The target is an RrF2 family transcriptional regulator from Frisingicoccus sp.

Target sequence: MLITKEIDYSLRMLSALASGEQMTMGDICSHEWVPQQFGYKILKKLAKAGMVDITRGNGGGCRICCDLGQVTLYELVQAMGSETRISACMEAGYKCSRRQQNHNCCVIHNNLTDIQRVLEDELKKHTLGGLIGI

Starting binder sequence: GGSDDGEATNEVYDVLDEMDDEKEPTEEQAELIDGAFDHLEIARKYYKQIEKIAKSGKGKSKEGKAEMKAIRKKMRKEVKIIRALLKRLKALQ

This is the structural model for those sequences.
């Protein structure tokens, strides 16, 4: 599934953080009905991708640190590690018997590659800010 | 309170950072994680109560100091619970 549970939860959590106000992980998860065991894992992935800052210690929490008007759904899908490839033959190093028998020419592969590009282009058209309504 | 509840926050994050991101938590792990964060929020609330008293005129009085001391005792109990939950979580890894 391209829009996984993690992506759904991450959009909700970013919506809670959109004001720029610092929130604890517990507050974010309570506000957005996200299970806490997934909440920290998602925040860690968002922090690795540069979308949020996690401040430790007393008075710490989580704060948005990206421009939601510029960050795309494609970037979020990549940050969560979700599969975007529509076919195994989109993978580097995939060995396809049909292509090998046809001198590395495959109209099916070429057409699926075009469909893959359309999918990726569509994901890149939508900012996170647009998706969460800001 | 900064040392006790601030340390507990760092300890929770440290244990979670050591967990394998590729594996879904088991039901037992999920309950321990949820419990640790729930008690961390309770400890944070106690810390805020202490701050409110300290910033008020009561902060310098015998009554205010006694009240803050009682709340710190409650906060330390929460920190002990958090540490027990984290010890159990570490043992499952």
């Amino acid at each position: 599934m391209l829009i996984t549970k993690e992506i759904d939860y991450s959009l909700r959590m970013l919506s809670a953080l959109a004001s720029g106000e610092q929130m604890t992980m517990g507050d974010i998860c309570s506000h957005e009905w996200v299970p806490q065991q997934f909440g920290y894992k998602i925040l860690k992935k968002l922090a690795k991708a540069g979308m949020v800052d996690i401040t430790r210690g007393n008075g710490g929490g989580c704060r948005i640190c990206c421009d939601l008007g510029q960050v795309t759904l494609y970037e979020l899908v990549q940050a969560m590690g979700s599969e975007t490839r529509i076919s195994a033959c989109m993978e580097a190093g995939y060995k396809c018997s049909r292509r090998q028998q046809n001198h590395n020419c495959c109209v099916i592969h070429n057409n699926l590659t075009d469909i893959q590009r359309v999918l990726e282009d569509e994901l890149k058209k939508h900012t996170l800010g647009g998706l969460i309504g800001i | 309170g900064g040392s006790d509840d601030g340390e507990a926050t760092n300890e929770v994050y440290d244990v979670l950072d050591e967990m394998d991101d590729e594996k879904e938590p088991t039901e037992e792990q999920a309950e321990l994680i949820d419990g640790a964060f729930d008690h961390l929020e309770i400890a944070r609330k106690y810390y805020k109560q202490i701050e409110k008293i300290a910033k008020s005129g009561k902060g310098k009085s015998k009554e205010g100091k006694a009240e803050m001391k009682a709340i710190r005792k409650k906060m330390r109990k929460e920190v002990k619970i958090i540490r027990a939950l984290l010890k159990r979580l570490k043992a499952l890894q």

All structures and effects on binding described here are computed predictions, not measurements.

Round 1 makes the binder mutations p.Thr9Ser/p.Glu41Asp, in helix 1 and helix 2 respectively. The starting design cannot be placed reliably on the target, so neither old residue has an assignable partner. Predicted binding is essentially unchanged. The placement remains uncertain, and the starting design is kept.

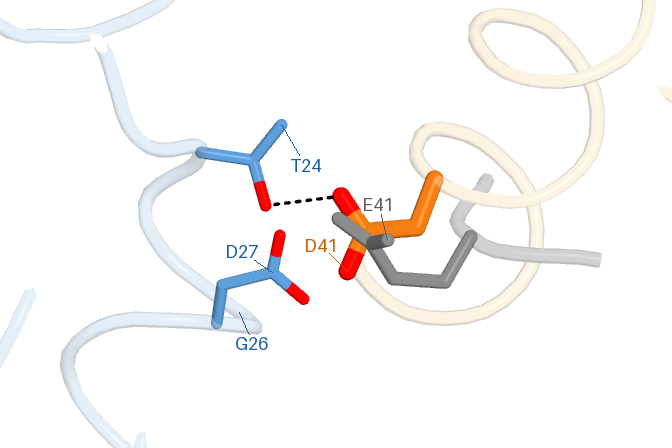
Binder mutation p.Glu41Asp, with the old side chain in gray, the new one in orange, and target Thr24, Gly26 and Asp27 in blue. These views use one predicted model apiece and draw its polar contacts as dashes; the description keeps to bonds found in a majority of the models.

Round 2 tries p.Asp17Glu/p.Glu24Leu, at acidic residues in helix 1 and the following loop, again without defined contacts. Predicted affinity decreases. With no dependable arrangement before or after, contacts cannot explain why, and the pair is dropped.

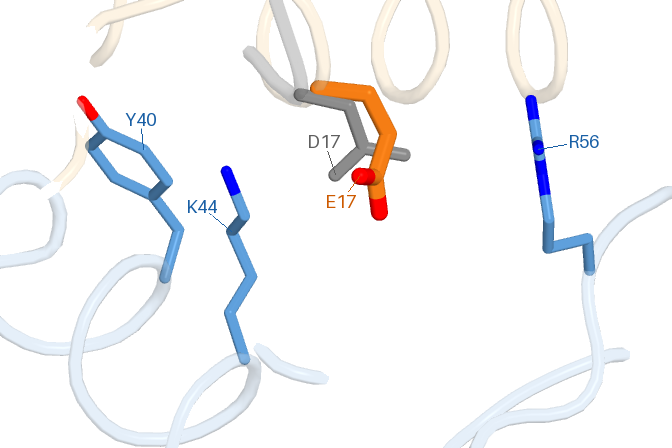
Binder mutation p.Asp17Glu with target Tyr40, Lys44 and Arg56.

Round 3 applies p.Asn10Gly/p.Glu41Asp to helical residues whose partners are likewise undefined. Predicted binding stays about the same. The binder still finds no settled position, so the starting design stands.

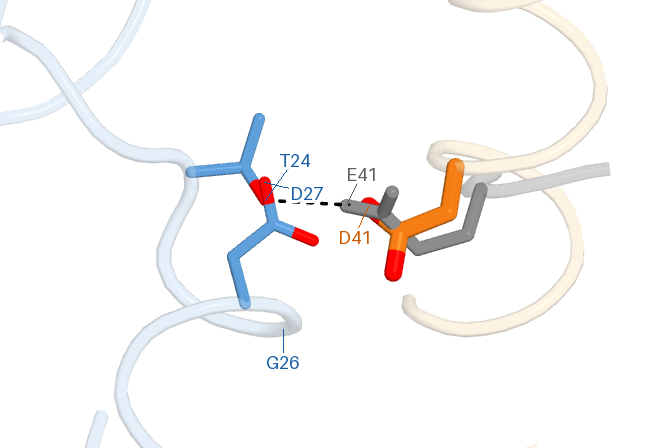
Binder mutation p.Glu41Asp with target Thr24, Gly26 and Asp27.

Round 4 introduces p.Asp5Tyr/p.Pro25Tyr, early in helix 1 and in the loop after it, where neither old residue has a reliable contact. Predicted binding is much stronger, and this becomes the best design so far. The binder now docks, with Tyr5 against target Asn58 and Tyr25 against target Gln37 and Lys41. Aromatic rings can lie along amide groups and lysine's hydrocarbon stem, so they plausibly anchor separate parts of the binder, though their contributions cannot be separated.

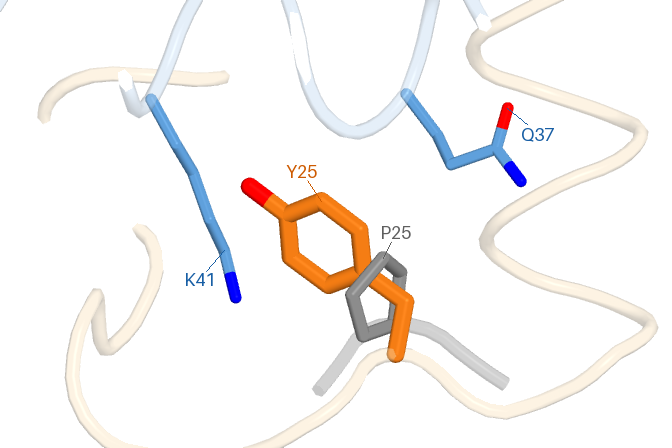
Binder mutation p.Pro25Tyr with target Gln37 and Lys41.

Round 5 tests p.Thr9Asn/p.Tyr25Pro/p.Asp34Asn. Binder Thr9 grazes target Gly57, Tyr25 rests on target Gln37 and Lys41, and Asp34 in helix 2 hydrogen bonds to target Gln36. The set is predicted to destabilize the complex and is discarded. Binder Asn9 bonds to the target Gly57 backbone and Ser3 to target Asn58, but Pro25 keeps only target Gln37 and Asn34 no longer bonds to target Gln36. Links from binder Asp17 to target Lys44 and from binder Lys23 to target Lys41 also vanish. The losses apparently outweigh the gains.

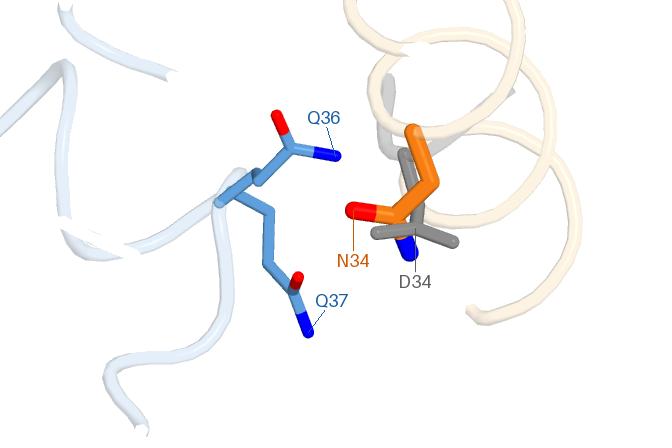
Binder mutation p.Asp34Asn with target Gln36 and Gln37.

Round 6 makes p.Gly2Asn/p.Asp34Ser. Gly2, in the binder's N-terminal loop, only brushes target Asn58, while Asp34 bonds to target Gln36. Predicted affinity increases, and both mutations are carried forward. Binder Asn2 lies against target Asn58 and hydrogen bonds to its backbone, and neighboring Ser3 now bonds to the same residue. Binder Ser34 preserves the bonding to target Gln36, although Phe37 loses its packing there. A better-held N-terminus is the likelier source of the gain.

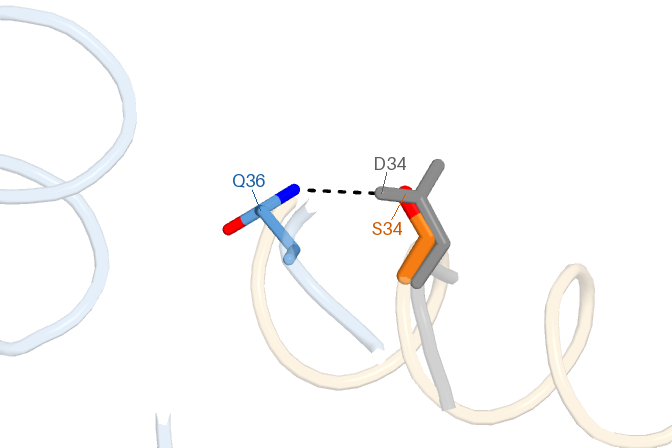
Binder mutation p.Asp34Ser with target Gln36.

Round 7 combines p.Ser3Asp/p.Tyr25Pro/p.Glu41Asp. Binder Ser3 bonds to target Asn58, and Tyr25 covers target Gln37 and Lys41. Binder Glu41 bonds to target Thr24 and rests on target Gly26, near the like charge of target Asp27. Predicted binding is weaker, and the set is rejected. Binder Asp3 retains only backbone bonding, while Pro25 trades target Lys41 for Phe38. The shorter Asp41 seems to lose glutamate's useful reach while keeping its repulsion.

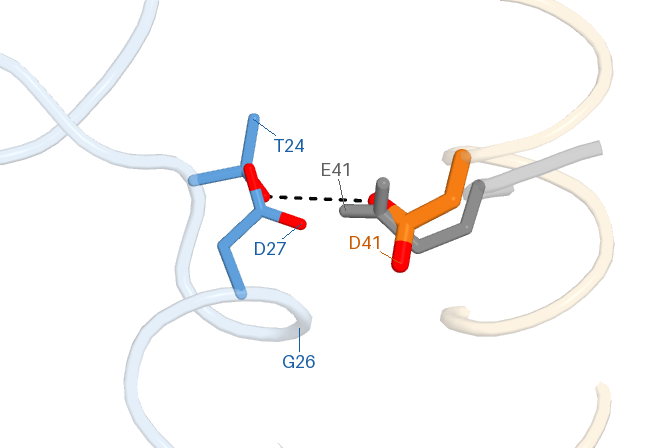
Binder mutation p.Glu41Asp with target Thr24, Gly26 and Asp27.

Round 8 brings p.Asn2Ser/p.Asp17Leu/p.Ile33His. Binder Asn2 holds target Asn58, and Ile33 in helix 2 meets target Gln37. Binder Asp17 hydrogen bonds to target Tyr40 and forms salt bridges with target Lys44 and Arg56. Predicted affinity decreases sharply, so none is kept. The binder shifts, bringing Leu17 against target Ile54 and taking Tyr13 off target Tyr40 and Arg56, while Ser2 and His33 make only glancing contact. Removing a carboxylate from between positive charges is probably a substantial part of the cost.

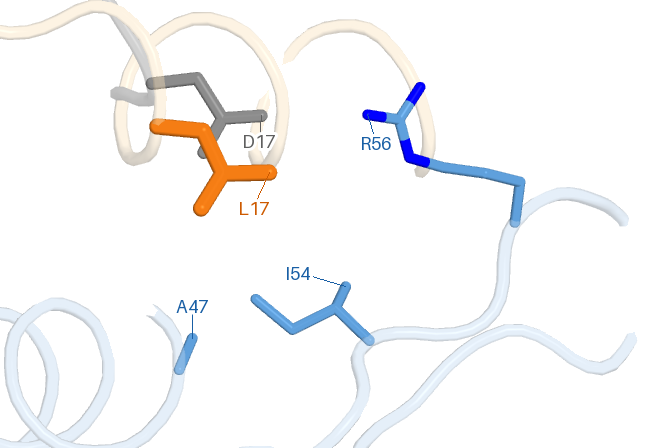
Binder mutation p.Asp17Leu with target Ala47, Ile54 and Arg56, the old binder superimposed on the new pose.

Round 9 lengthens acidic side chains with p.Asp14Glu/p.Asp38Glu. Binder Asp14 in helix 1 forms a salt bridge with target Arg56, and Asp38 in helix 2 bonds to target Gln36. The pair is predicted to destabilize the complex and is set aside. Both glutamates scarcely engage those partners, and binder Ser34 loses some bonding to target Gln36. Since charge is conserved, side-chain length appears to matter.

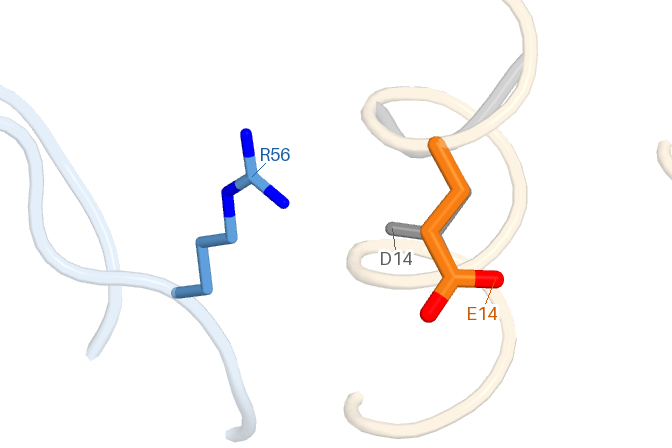
Binder mutation p.Asp14Glu with target Arg56.

Round 10 alters helix 2 with p.Phe37Val/p.Glu41Phe. Binder Phe37 sits against target Met25, and Glu41 against target Thr24 and Gly26. Predicted binding is far weaker, and the pair is dropped. No reliable docking remains to inspect, but valine may be too short to reach the methionine, and phenylalanine cannot supply glutamate's hydrogen bond.

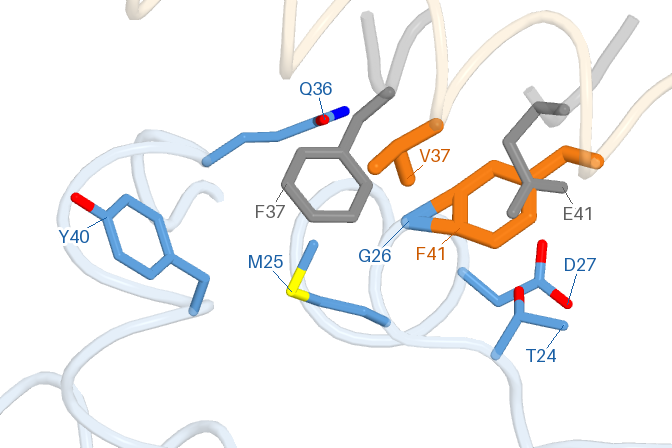
Binder mutations p.Phe37Val/p.Glu41Phe with target Thr24, Met25, Gly26, Asp27, Gln36 and Tyr40.

Round 11 tries p.Tyr5Ile/p.Leu16Thr/p.Ala30Val, at helical positions touching target Asn58, Tyr40 and Gln37 respectively. Predicted affinity decreases greatly, leaving the best design so far in place. The binder's position becomes uncertain. All the replacements branch at the beta carbon, which tends to disfavor helices and may also spoil the fit.

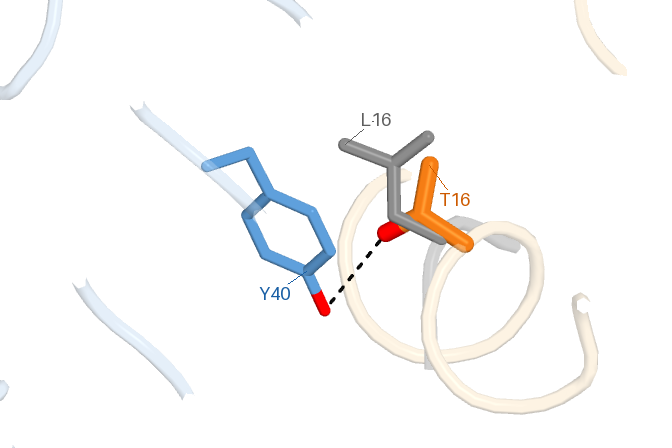
Binder mutation p.Leu16Thr with target Tyr40.

Round 12 makes p.Asn2Gly/p.Asn10Phe/p.Tyr25Pro. Binder Asn2 engages target Asn58, Asn10 hydrogen bonds with target Arg56 and Gly57, and Tyr25 lies on target Gln37 and Lys41. The set is predicted to destabilize the complex severely and is discarded. New contacts cannot be assigned with confidence. Losing polar partners for the target loop along with the ring at binder position 25 may remove too much support at once.

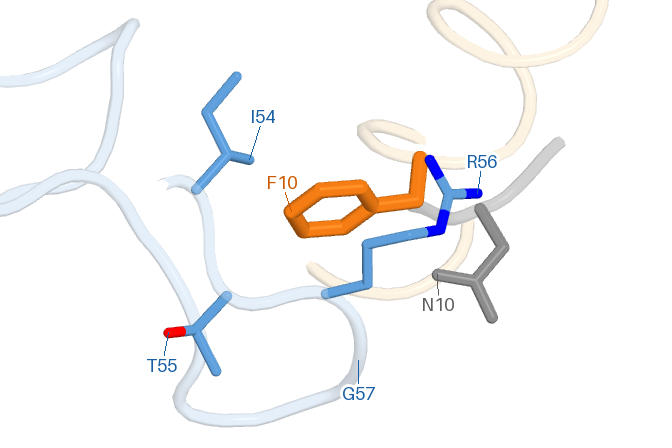
Binder mutation p.Asn10Phe with target Ile54, Thr55, Arg56 and Gly57.

Round 13 tests p.Tyr25Arg/p.Ala30Ser. Both old residues touch target Gln37, and the tyrosine also reaches target Lys41. Predicted binding is weaker, so neither is retained. Binder Ser30 keeps its packing, but Arg25 exchanges packing for a bond to the target Gln37 backbone. Binder Lys23 and Ser34 lose hydrogen bonds as well. A flexible positive side chain may suit the neighborhood of target Lys41 less well than a ring.

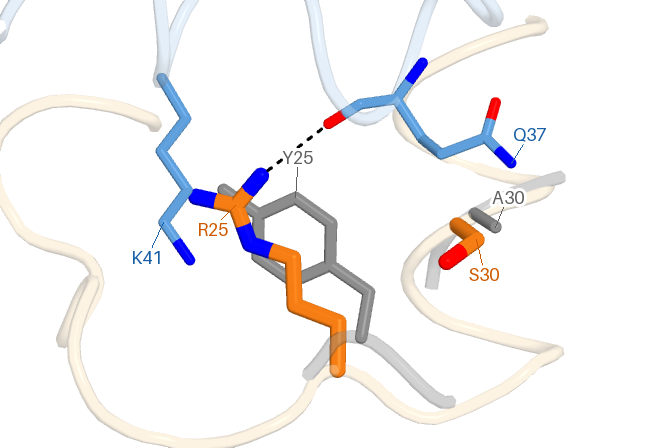
Binder mutations p.Tyr25Arg/p.Ala30Ser with target Gln37 and Lys41.

Round 14 introduces p.Asp20Leu/p.Lys23Pro/p.Ser34Asp. Binder Asp20, late in helix 1, has no consistent partner, Lys23 in the loop makes a backbone bond to target Lys41, and Ser34 bonds to target Gln36. The set is predicted to stabilize the complex and gives the new best design so far. Binder Leu20 nestles against target Tyr40, Lys41 and Lys44, and Asp34 maintains the bonding to target Gln36. In the binder loop, Glu22 takes over backbone bonding to target Lys41 as Asp21, Pro23 and Tyr25 give up contacts. Leucine's nonpolar packing against a ring and lysine stems probably outweighs those losses.

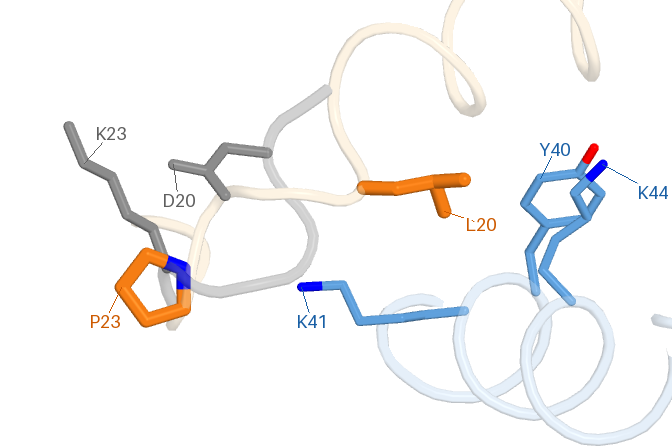
Binder mutations p.Asp20Leu/p.Lys23Pro with target Tyr40, Lys41 and Lys44.

Round 15 applies p.Asn2Gly/p.Tyr5Gln to residues that both lie against target Asn58. Predicted binding is much weaker, and the pair is rejected. Binder Gly2 manages a backbone bond to that asparagine, but Gln5 hardly meets it and Ser3 loses its backbone bond. Packing around target Asn58 seems important, since contacts gained by binder Tyr25 and Ile33 do not compensate.

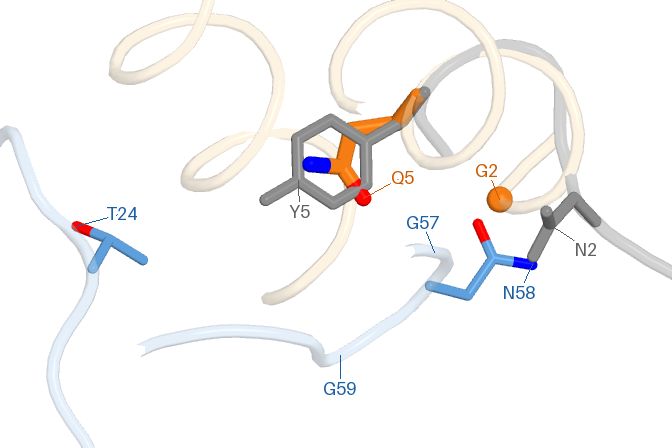
Binder mutations p.Asn2Gly/p.Tyr5Gln with target Thr24, Gly57, Asn58 and Gly59.

Round 16 makes p.Phe37Ile/p.Glu41Ala. Binder Phe37 now contacts target Met25, Gln36 and Tyr40, while Glu41 still bonds to target Thr24 near target Asp27. Predicted affinity decreases steeply, and the pair is dropped. The binder can no longer be placed reliably. As in round 10, relieving the charge repulsion apparently cannot repay the combined loss of the ring and the hydrogen bond.

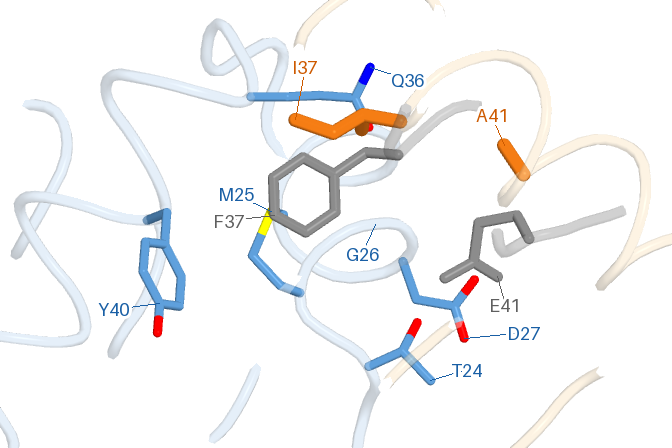
Binder mutations p.Phe37Ile/p.Glu41Ala with target Thr24, Met25, Gly26, Asp27, Gln36 and Tyr40.

The best design overall comes from round 14 and carries p.Gly2Asn/p.Asp5Tyr/p.Asp20Leu/p.Lys23Pro/p.Pro25Tyr, with position 34 back at its original aspartate. Its interface is confidently modelled, and its predicted binding is far stronger than that of the starting design.

Final binder sequence: GNSDYGEATNEVYDVLDEMLDEPEYTEEQAELIDGAFDHLEIARKYYKQIEKIAKSGKGKSKEGKAEMKAIRKKMRKEVKIIRALLKRLKALQ

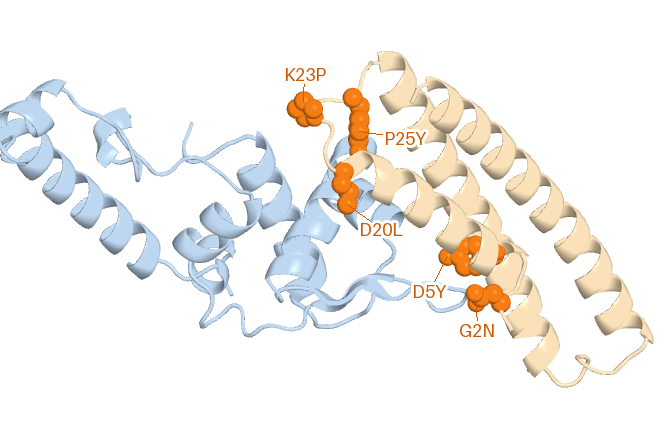
The final complex, with the target in pale blue, the binder in pale orange, and side chains that differ from the start as orange spheres.

Because mutations always come in groups, preferences at single positions remain inferences. The predictions favor a binder that encloses target Asn58 with hydrogen-bonding Asn2 and Ser3 and aromatic Tyr5, while Asn10 bonds to the same target loop. Along helix 1, they favor short acids at 14 and 17, facing target Arg56 and Lys44, and aromatic or nonpolar side chains at 13, 16 and 20 around target Tyr40. Target Gln37 is best met by tyrosine at binder position 25 and alanine at 30. On helix 2, aspartate or serine at 34 and aspartate at 38 suit target Gln36, a ring at 37 covers target Met25, and glutamate at 41 reaches target Thr24. The predictions disfavor combinations that change the length of these acids, remove the charge at 17, put beta-branched residues at the helical contacts, or give up the rings at 5, 25 and 37.